The target was a PilZ domain-containing protein from Bacillaceae, possibly just one domain of it: MADERRIEPFRYSFNEPLPGFYNKKLSPNISGPLQVKDISLNGLRFSCDENPDLSMKDEVLLSFIYHKETYSAEGRIIWISSDNRTMTCGVNVFMFPESLRNEIYRLGESLNKNKNFI

The starting binder was a nanobody: QVQLVESGGGLVQAGGSLRLSCAASESLSSNYWMGWFRQAPGPEREFVATIDLRSDSPYYRNSVKGRFTISRDNAKNTVYLQMNNMKPEDTAVYYCAAIKYATSAADWADVYWGQGTQVTVSS

A model of the two together, with the target as the first chain:
């Protein structure tokens, strides 16, 4: 039986963070602008202004713009790091829309091709 | 449906200033976010500046910080982009955007684009 090794998901870091918006799923008035810093097939990392009402394990709805398309994602915050007045959150995304999954996959293929040219 | 009317584009010399305006056809509720994006020749439309209509929090791409200022006039449903110390790399078609936030898993985010206004910075 072949040994199946888990493939670590690549994480694409945007040269310019993508503009977006978060809200808490169960308390939608707890919301604010965000910047998506990187993305993978499992989740994303965003930054925002410090918000004490945003906590570990909160479920969030995320909206952001890449090129000229809007994307939405739903997930749970799995870590938070605060520095000065900025909060950085890692999100485990429950489901990406198919168009976004396809774009993430294309970004990963581009990185792998660059790595193979040594 | 939200319609956006842009104005203020044109030709400017490097180091000059230009002010863009974007009027929304109707009063936008606080679950909207507005901004400016630009597209030079090529496939990508990049954000320039955005402003949250609820908190008035602005966000800028790094290359325009300190040179561009986004602001709004609630009474006129209008968002402005003041562009100072312009550089040839700022040359692009500038698009106004109004973005509706997703408020539930069944309520998708959406974006409404203006028609675009050409900005050309000559050396």
């Amino acid at each position: 039986m072949a040994d199946e090794r888990r493939i670590e998901p690549f994480r694409y870091s945007f040269n310019e963070p993508l503009p977006g918006f978060y809200n808490k799923k169960l308390s939608p008035n707890i919301s604010g602008p965000l910047q998506v810093k990187d993305i993978s097939l499992n989740g994303l990392r965003f930054s925002c202004d410090e918000n004490p009402d945003l906590s570990m394990k909160d479920e969030v709805l995320l909206s952001f713009i890449y090129h000229k398309e809007t994307y939405s994602a739903e997930g749970r915050i799995i870590w938070i790091s605060s520095d000065n007045r900025t909060m950085t959150c890692g999100v485990n995304v429950f489901m990406f829309p198919e168009s976004l999954r396809n774009e993430i996959y294309r970004l990963g293929e581009s990185l792998n091709k660059n790595k193979n040219f040594i | 449906q939200v319609q956006l009317v842009e104005s203020g584009g044109g030709l400017v010399q490097a180091g000059g200033s230009l002010r863009l305006s974007c009027a929304a056809s109707e009063s936008l509720s606080s679950n909207y976010w507005m901004g400016w994006f630009r597209q030079a020749p090529g496939p990508e439309r990049e954000f320039v500046a955005t402003i949250d209509l609820r908190s008035d929090s602005p966000y800028y791409r790094n290359s325009v910080k300190g040179r561009f200022t986004i602001s709004r006039d609630n009474a006129k449903n209008t968002v402005y982009l003041q562009m100072n110390n312009m550089k040839p790399e700022d040359t692009a078609v500038y698009y106004c955007a109004a973005i509706k936030y997703a408020t539930s898993a069944a309520d998708w985010a959406d974006v409404y684009w203006g028609q675009g206004t050409q900005v050309t910075v000559s050396s």

Residues are numbered sequentially along each chain, not by an antibody scheme. Binding was never measured, and every structure and outcome here is a computed prediction.

The site lay mostly on target strands, with the nonpolar Pro19, Phe21, Pro33 and Ile65 among polar residues such as Ser31, Ser63, Thr70 and Ser72. The nanobody's CDR1 met Pro19 and Gly20, CDR2 lay along Ser31 to Gln35, and CDR3 reached from Phe21 to Ser72. Its framework also took part, including a salt bridge from Arg61 to target Glu16.

## Design 1: Y59R

As a variant of the parent sequence, meaning the best design so far, Y59R was predicted to be a far weaker binder. Tyr59 in CDR2 had rested against target Gln35, whereas the arginine variant could not be placed reliably on the target. A flat ring may have suited this surface better than a flexible, charged chain.

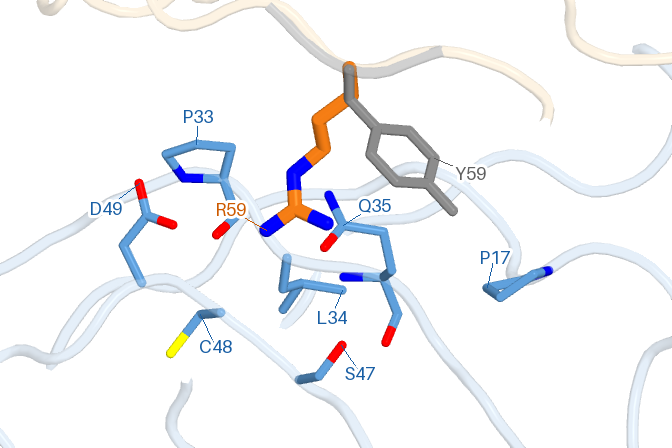
Y59R laid onto the earlier pose, with the old side chain gray, the new one orange, and target residues including Pro33, Gln35 and Asp49 blue. In every panel, a dashed line is a polar contact in that particular model; some don't hold up in repeat predictions, and the text doesn't count them.

## Design 2: A105S

The binder carrying A105S outperformed the parent sequence in predicted binding. Ala105 in CDR3 had only grazed target Leu61 and Glu74, while serine formed a hydrogen bond to Glu74. A small side chain with a hydroxyl was plausibly a better neighbor for that carboxylate than a methyl group. The edit was carried forward.

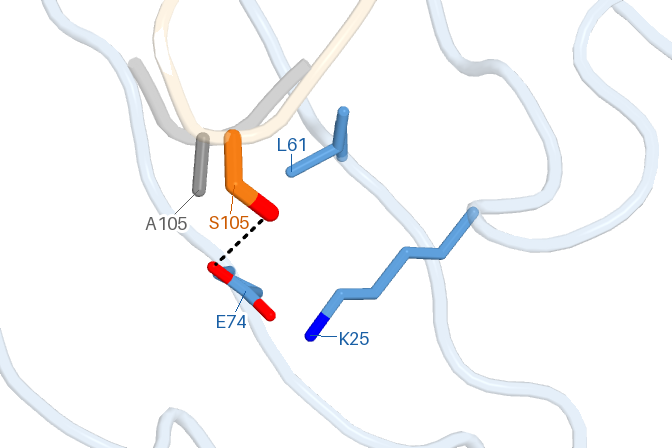
A105S beside target Lys25, Leu61 and Glu74.

## Design 3: D110K

D110K gave a worse predicted binder and was dropped. Aspartate and lysine at this CDR3 position both merely brushed target Thr70, so the local contacts did not explain the result. The charge reversal may have acted indirectly, since binder Asn62 lost its backbone hydrogen bond to target Glu16 and binder Tyr59 changed partners.

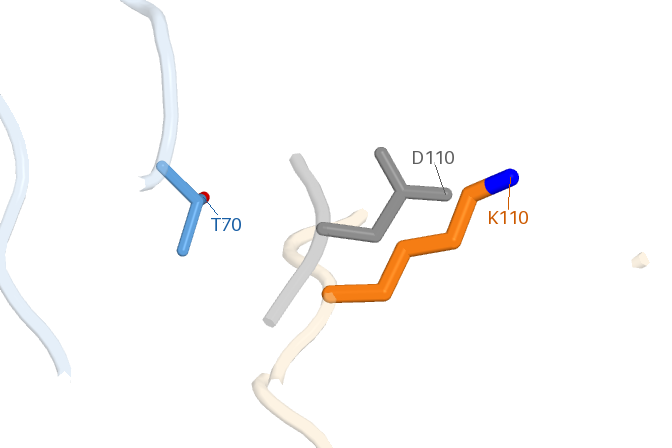
D110K beside target Thr70.

## Design 4: Y101F

Predicted affinity for the Y101F variant went down. Removing the hydroxyl left this CDR3 ring against target Phe21, as before. Elsewhere, binder Asp52 lost contact with Phe21 and binder Ser105 lost its hydrogen bond to target Glu74, suggesting that the cost lay in how the loops settled. Tyrosine stayed.

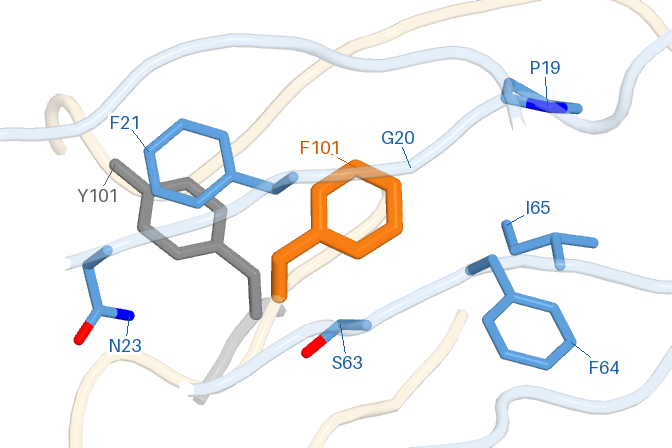
Y101F among target residues including Pro19, Phe21, Asn23 and Ser63.

## Design 5: R54S

Relative to the parent sequence, R54S was modelled as a much weaker binder and was discarded. Arg54 in CDR2 had made a hydrogen bond to target Ser31, and with serine no dependable binding arrangement emerged. Serine can also donate a hydrogen bond, but it probably lacked the reach.

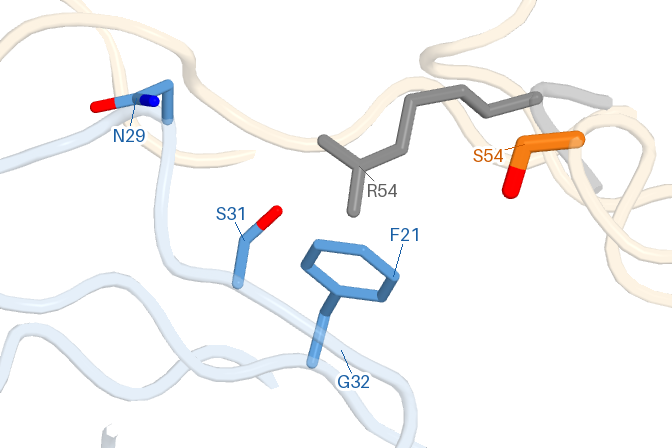
R54S with target Phe21, Asn29, Ser31 and Gly32.

## Design 6: D52S, Y101D, S104T, D110E

Carrying D52S, Y101D, S104T and D110E, the binder underperformed the parent sequence in the prediction, and none was kept. Asp52 in CDR2 and Tyr101 had both leaned on target Phe21, but Ser52 had no steady partner and Asp101 only skimmed Phe21 and Asn23. In CDR3, Thr104 gave up a faint contact with target Leu61, and Glu110 remained marginal at target Thr70. Poorer coverage of the hydrophobic Phe21 was a plausible cause, although no edit was isolated.

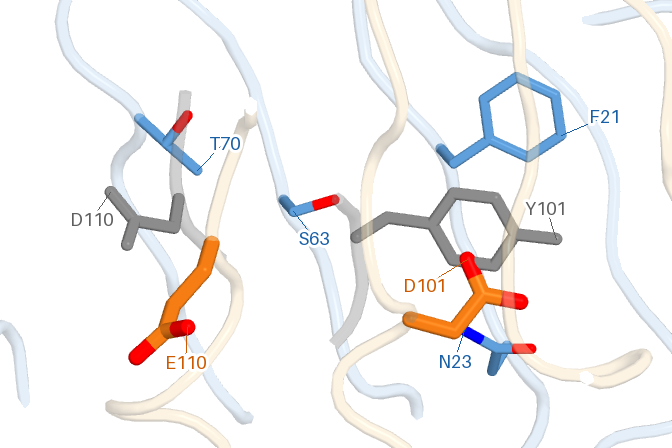
Y101D and D110E with target Phe21, Asn23, Ser63 and Thr70.

## Design 7: R54Y

R54Y made a far worse binder in the model. Where Arg54 had bonded to target Ser31, the tyrosine variant had no trustworthy placement at all. With both a small and a bulky replacement faring badly, arginine's charge or flexible reach seemed to matter more than size alone, and it stayed.

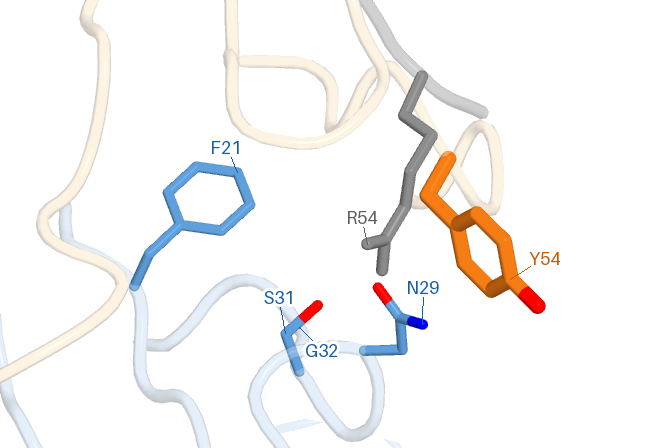
R54Y with target Phe21, Asn29, Ser31 and Gly32.

## Design 8: Y59K

Computed affinity for the Y59K variant fell sharply, and the edit was dropped. In the parent sequence, Tyr59 lay against target Pro19 and Gln35, but with lysine the complex became uncertain. This echoed Y59R and supported the inference that a long cation could not stand in for the ring.

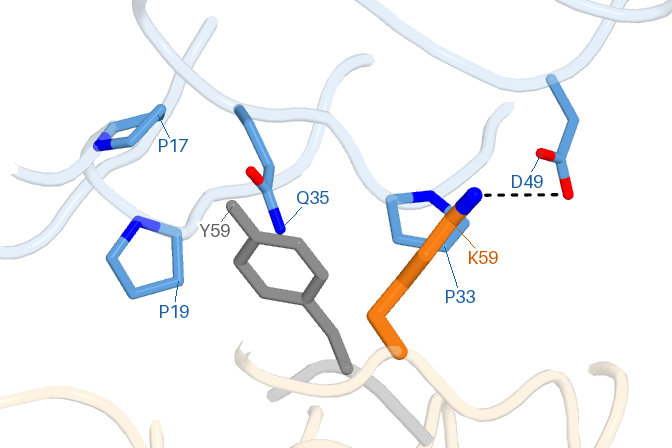
Y59K near target Pro17, Pro19, Pro33, Gln35 and Asp49.

## Design 9: R54S, Y101F, S105A, A109P

The variant combining R54S, Y101F, S105A and A109P was predicted to bind far more weakly than the parent sequence. The replaced residues had engaged target Ser31, Phe21, Glu74 and, through the backbone of Ala109 in CDR3, Thr70 and Ser72. No credible complex remained from which to read new contacts. R54S alone had done similar damage, so this discarded design said little about the other edits.

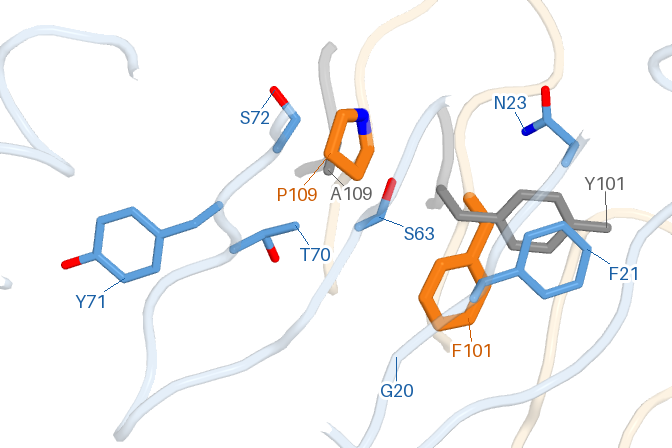
A109P and Y101F with target residues including Phe21, Ser63, Thr70 and Ser72.

## Design 10: W33L, T103L, S104F, A109L

With W33L, T103L, S104F and A109L, the binder fell far short of the parent sequence in modelled binding, and it shifted on the target. Trp33 in CDR1 had covered target Pro19 and Gly20, whereas Leu33 met Phe21 and Pro33. In CDR3, Leu103 stayed peripheral, Phe104 reached target Pro28 and Asn29, and Leu109 traded backbone hydrogen bonds with target Thr70 and Ser72 for contact with Phe21 and Ser63 to Ile65.

Binder Ala102 also lost its backbone bond to target Ser63. New hydrophobic contact apparently did not repay the lost hydrogen bonds, and the set was rejected.

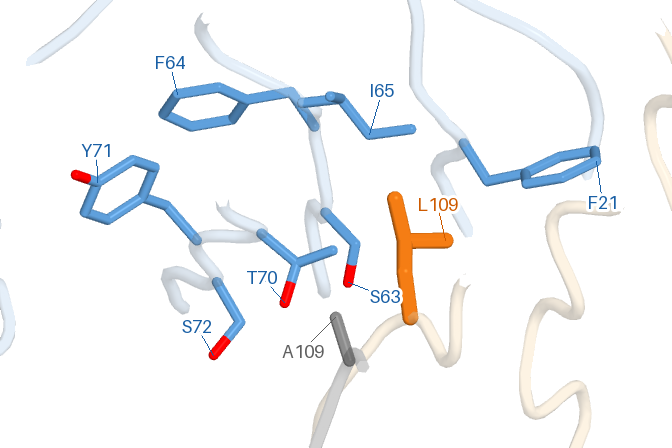
A109L with target residues including Phe21, Ile65, Thr70 and Ser72.

## Design 11: D110Y

D110Y produced a much worse predicted binder. Like aspartate, tyrosine scarcely reached target Thr70, but binder Ala102 and Ser105 lost their hydrogen bonds to target Ser63 and Glu74, respectively. Together with D110K, this suggested that Asp110 helped set the binder's conformation, and it was retained.

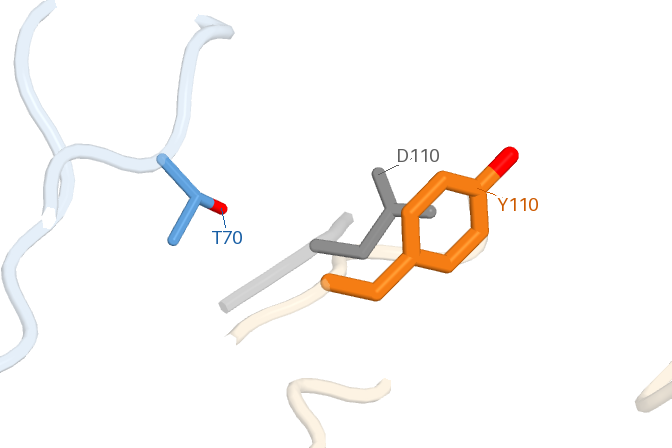
D110Y beside target Thr70.

## Design 12: S105T

Predicted affinity for the S105T variant went up, and it became the parent sequence. Ser105 had been hydrogen bonded to target Glu74, yet threonine made only glancing contact with Leu61 and Glu74, so the contacts did not explain the gain. Threonine keeps the hydroxyl and adds a branch next to the backbone, which may have steadied CDR3.

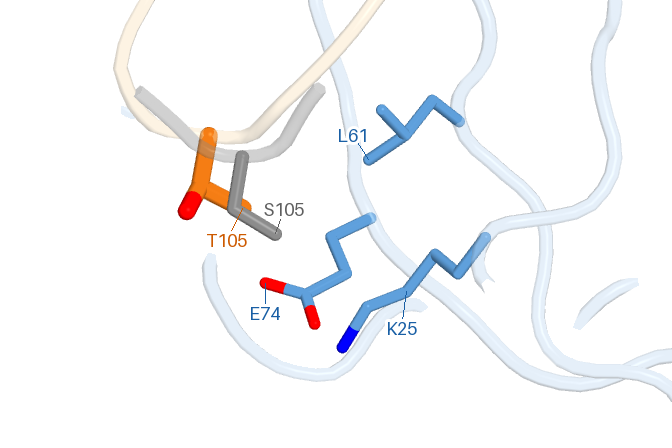
S105T beside target Lys25, Leu61 and Glu74.

## Design 13: Y101F

As a variant of the new parent sequence, Y101F was a far weaker predicted binder and was not kept. Either ring sat against target Phe21. However, binder Tyr59 lost its hold on target Pro17 and Pro19, and binder Ala109 lost its backbone bond to target Ser72. Again the cost appeared to arise away from the edit.

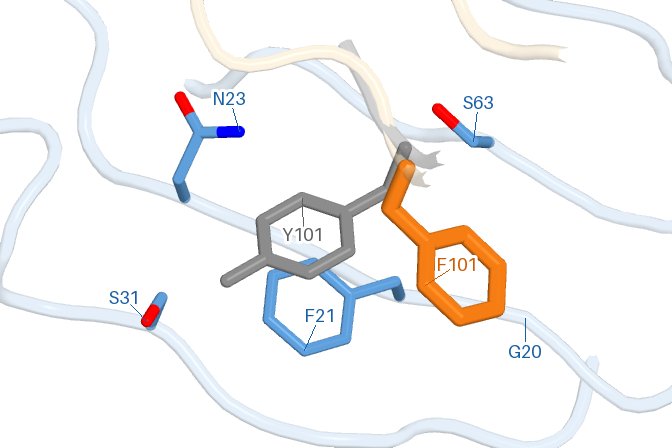
Y101F with target Gly20, Phe21, Asn23, Ser31 and Ser63.

## Design 14: A109P

The binder carrying A109P underperformed the parent sequence in computed binding and was set aside. Ala109 had made backbone hydrogen bonds to target Thr70 and Ser72. Proline, which has no amide hydrogen to donate, pressed against both but bonded only to Thr70. Binder Thr50 and Tyr59 also left target Pro19, and new contacts, including a bond from Tyr59 to target Asp49, apparently did not compensate in this setting.

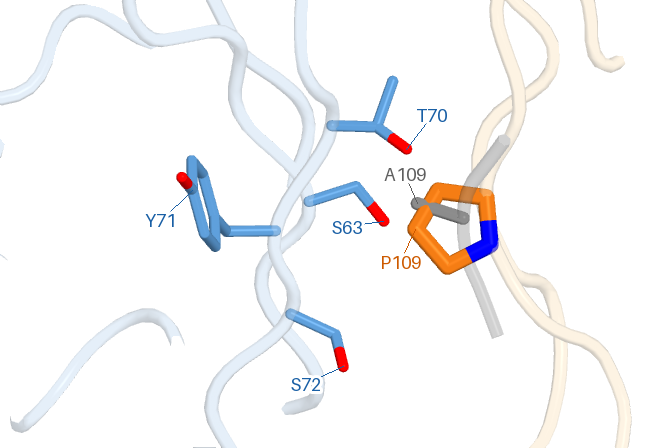
A109P with target Ser63, Thr70, Tyr71 and Ser72.

## Design 15: W33Q, D52A, Y101F, A109P

W33Q, D52A, Y101F and A109P together gave a better predicted binder, and all were carried forward. Trp33 had covered target Pro19, Gly20 and Phe21, whereas the slimmer Gln33 formed a hydrogen bond to the Gly20 backbone. Ala52 kept aspartate's contact with target Pro33 but left Phe21. Phe101 now extended beyond Phe21 to target Pro19, Gly20, Ser63 and Phe64. Pro109 lay against target Ser63 and Thr70 to Ser72, keeping the backbone bond to Thr70.

Y101F and A109P had each been unfavorable alone. Smaller residues at 33 and 52 may have made room for CDR3 to settle more closely, but no single edit could be credited.

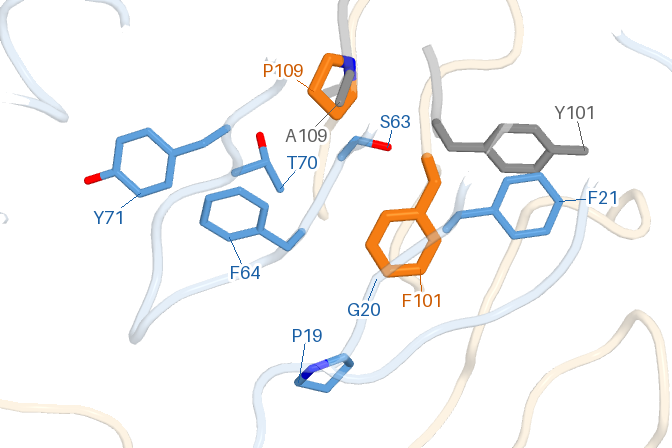
Y101F and A109P with target residues including Pro19, Phe21, Ser63, Phe64 and Thr70.

## Design 16: N31D

Predicted affinity for the N31D variant dropped steeply, so the parent sequence stood. Asn31 in CDR1 had rested on target Phe21, which aspartate hardly reached. Binder Arg54 lost its bond to the backbone of target Ser31, and binder Phe101 and Pro109 lost contact with target Pro19 and Ser63, respectively. A carboxylate is costly to strip of water, which probably made it a poorer partner for the ring than a neutral amide.

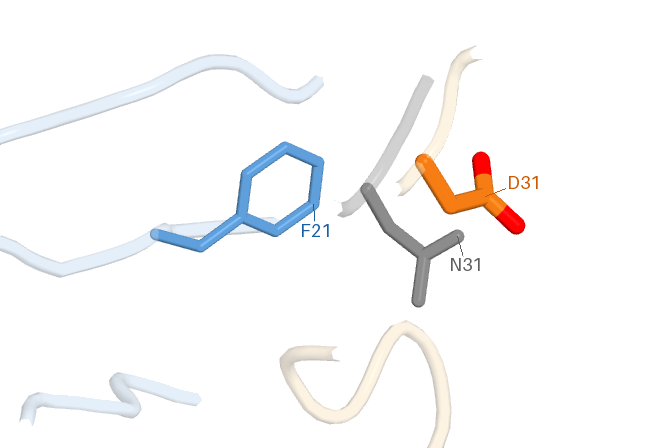
N31D beside target Phe21.

## The resulting binder

Design 15 was the best overall and was predicted to bind far better than the start, in a confidently modelled complex. It carried W33Q, D52A, Y101F, A105T and A109P.

Its sequence was: QVQLVESGGGLVQAGGSLRLSCAASESLSSNYQMGWFRQAPGPEREFVATIALRSDSPYYRNSVKGRFTISRDNAKNTVYLQMNNMKPEDTAVYYCAAIKFATSTADWPDVYWGQGTQVTVSS

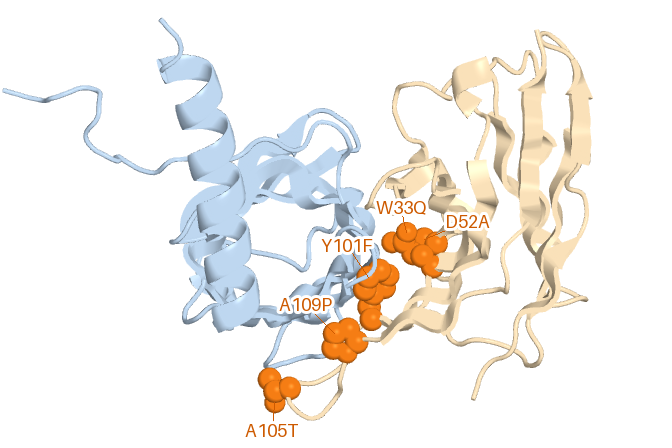
The whole final complex, with the target pale blue, the binder pale orange and side chains that differ from the start as orange spheres.

## What this target wanted

The predictions favored uncharged binder residues around target Pro19 to Phe21: Asn31, Gln33 and an aromatic ring at 101. Phe101 and Pro109 were favored only as a set with Gln33 and Ala52. In CDR2 they favored arginine at 54, reaching target Ser31, and tyrosine at 59, against target Gln35. Near target Glu74 they preferred a small hydroxyl-bearing residue at 105, threonine most of all. Framework Phe37, Phe47, Arg61 and Trp113 also carried the modelled interface but were never varied.

They disfavored cations at binder position 59, serine or tyrosine at 54, an acid at 31, and lysine or tyrosine in place of Asp110, despite its slight contact. They also disfavored a set of hydrophobic replacements that cost CDR3 its backbone hydrogen bonds to target Ser63, Thr70 and Ser72.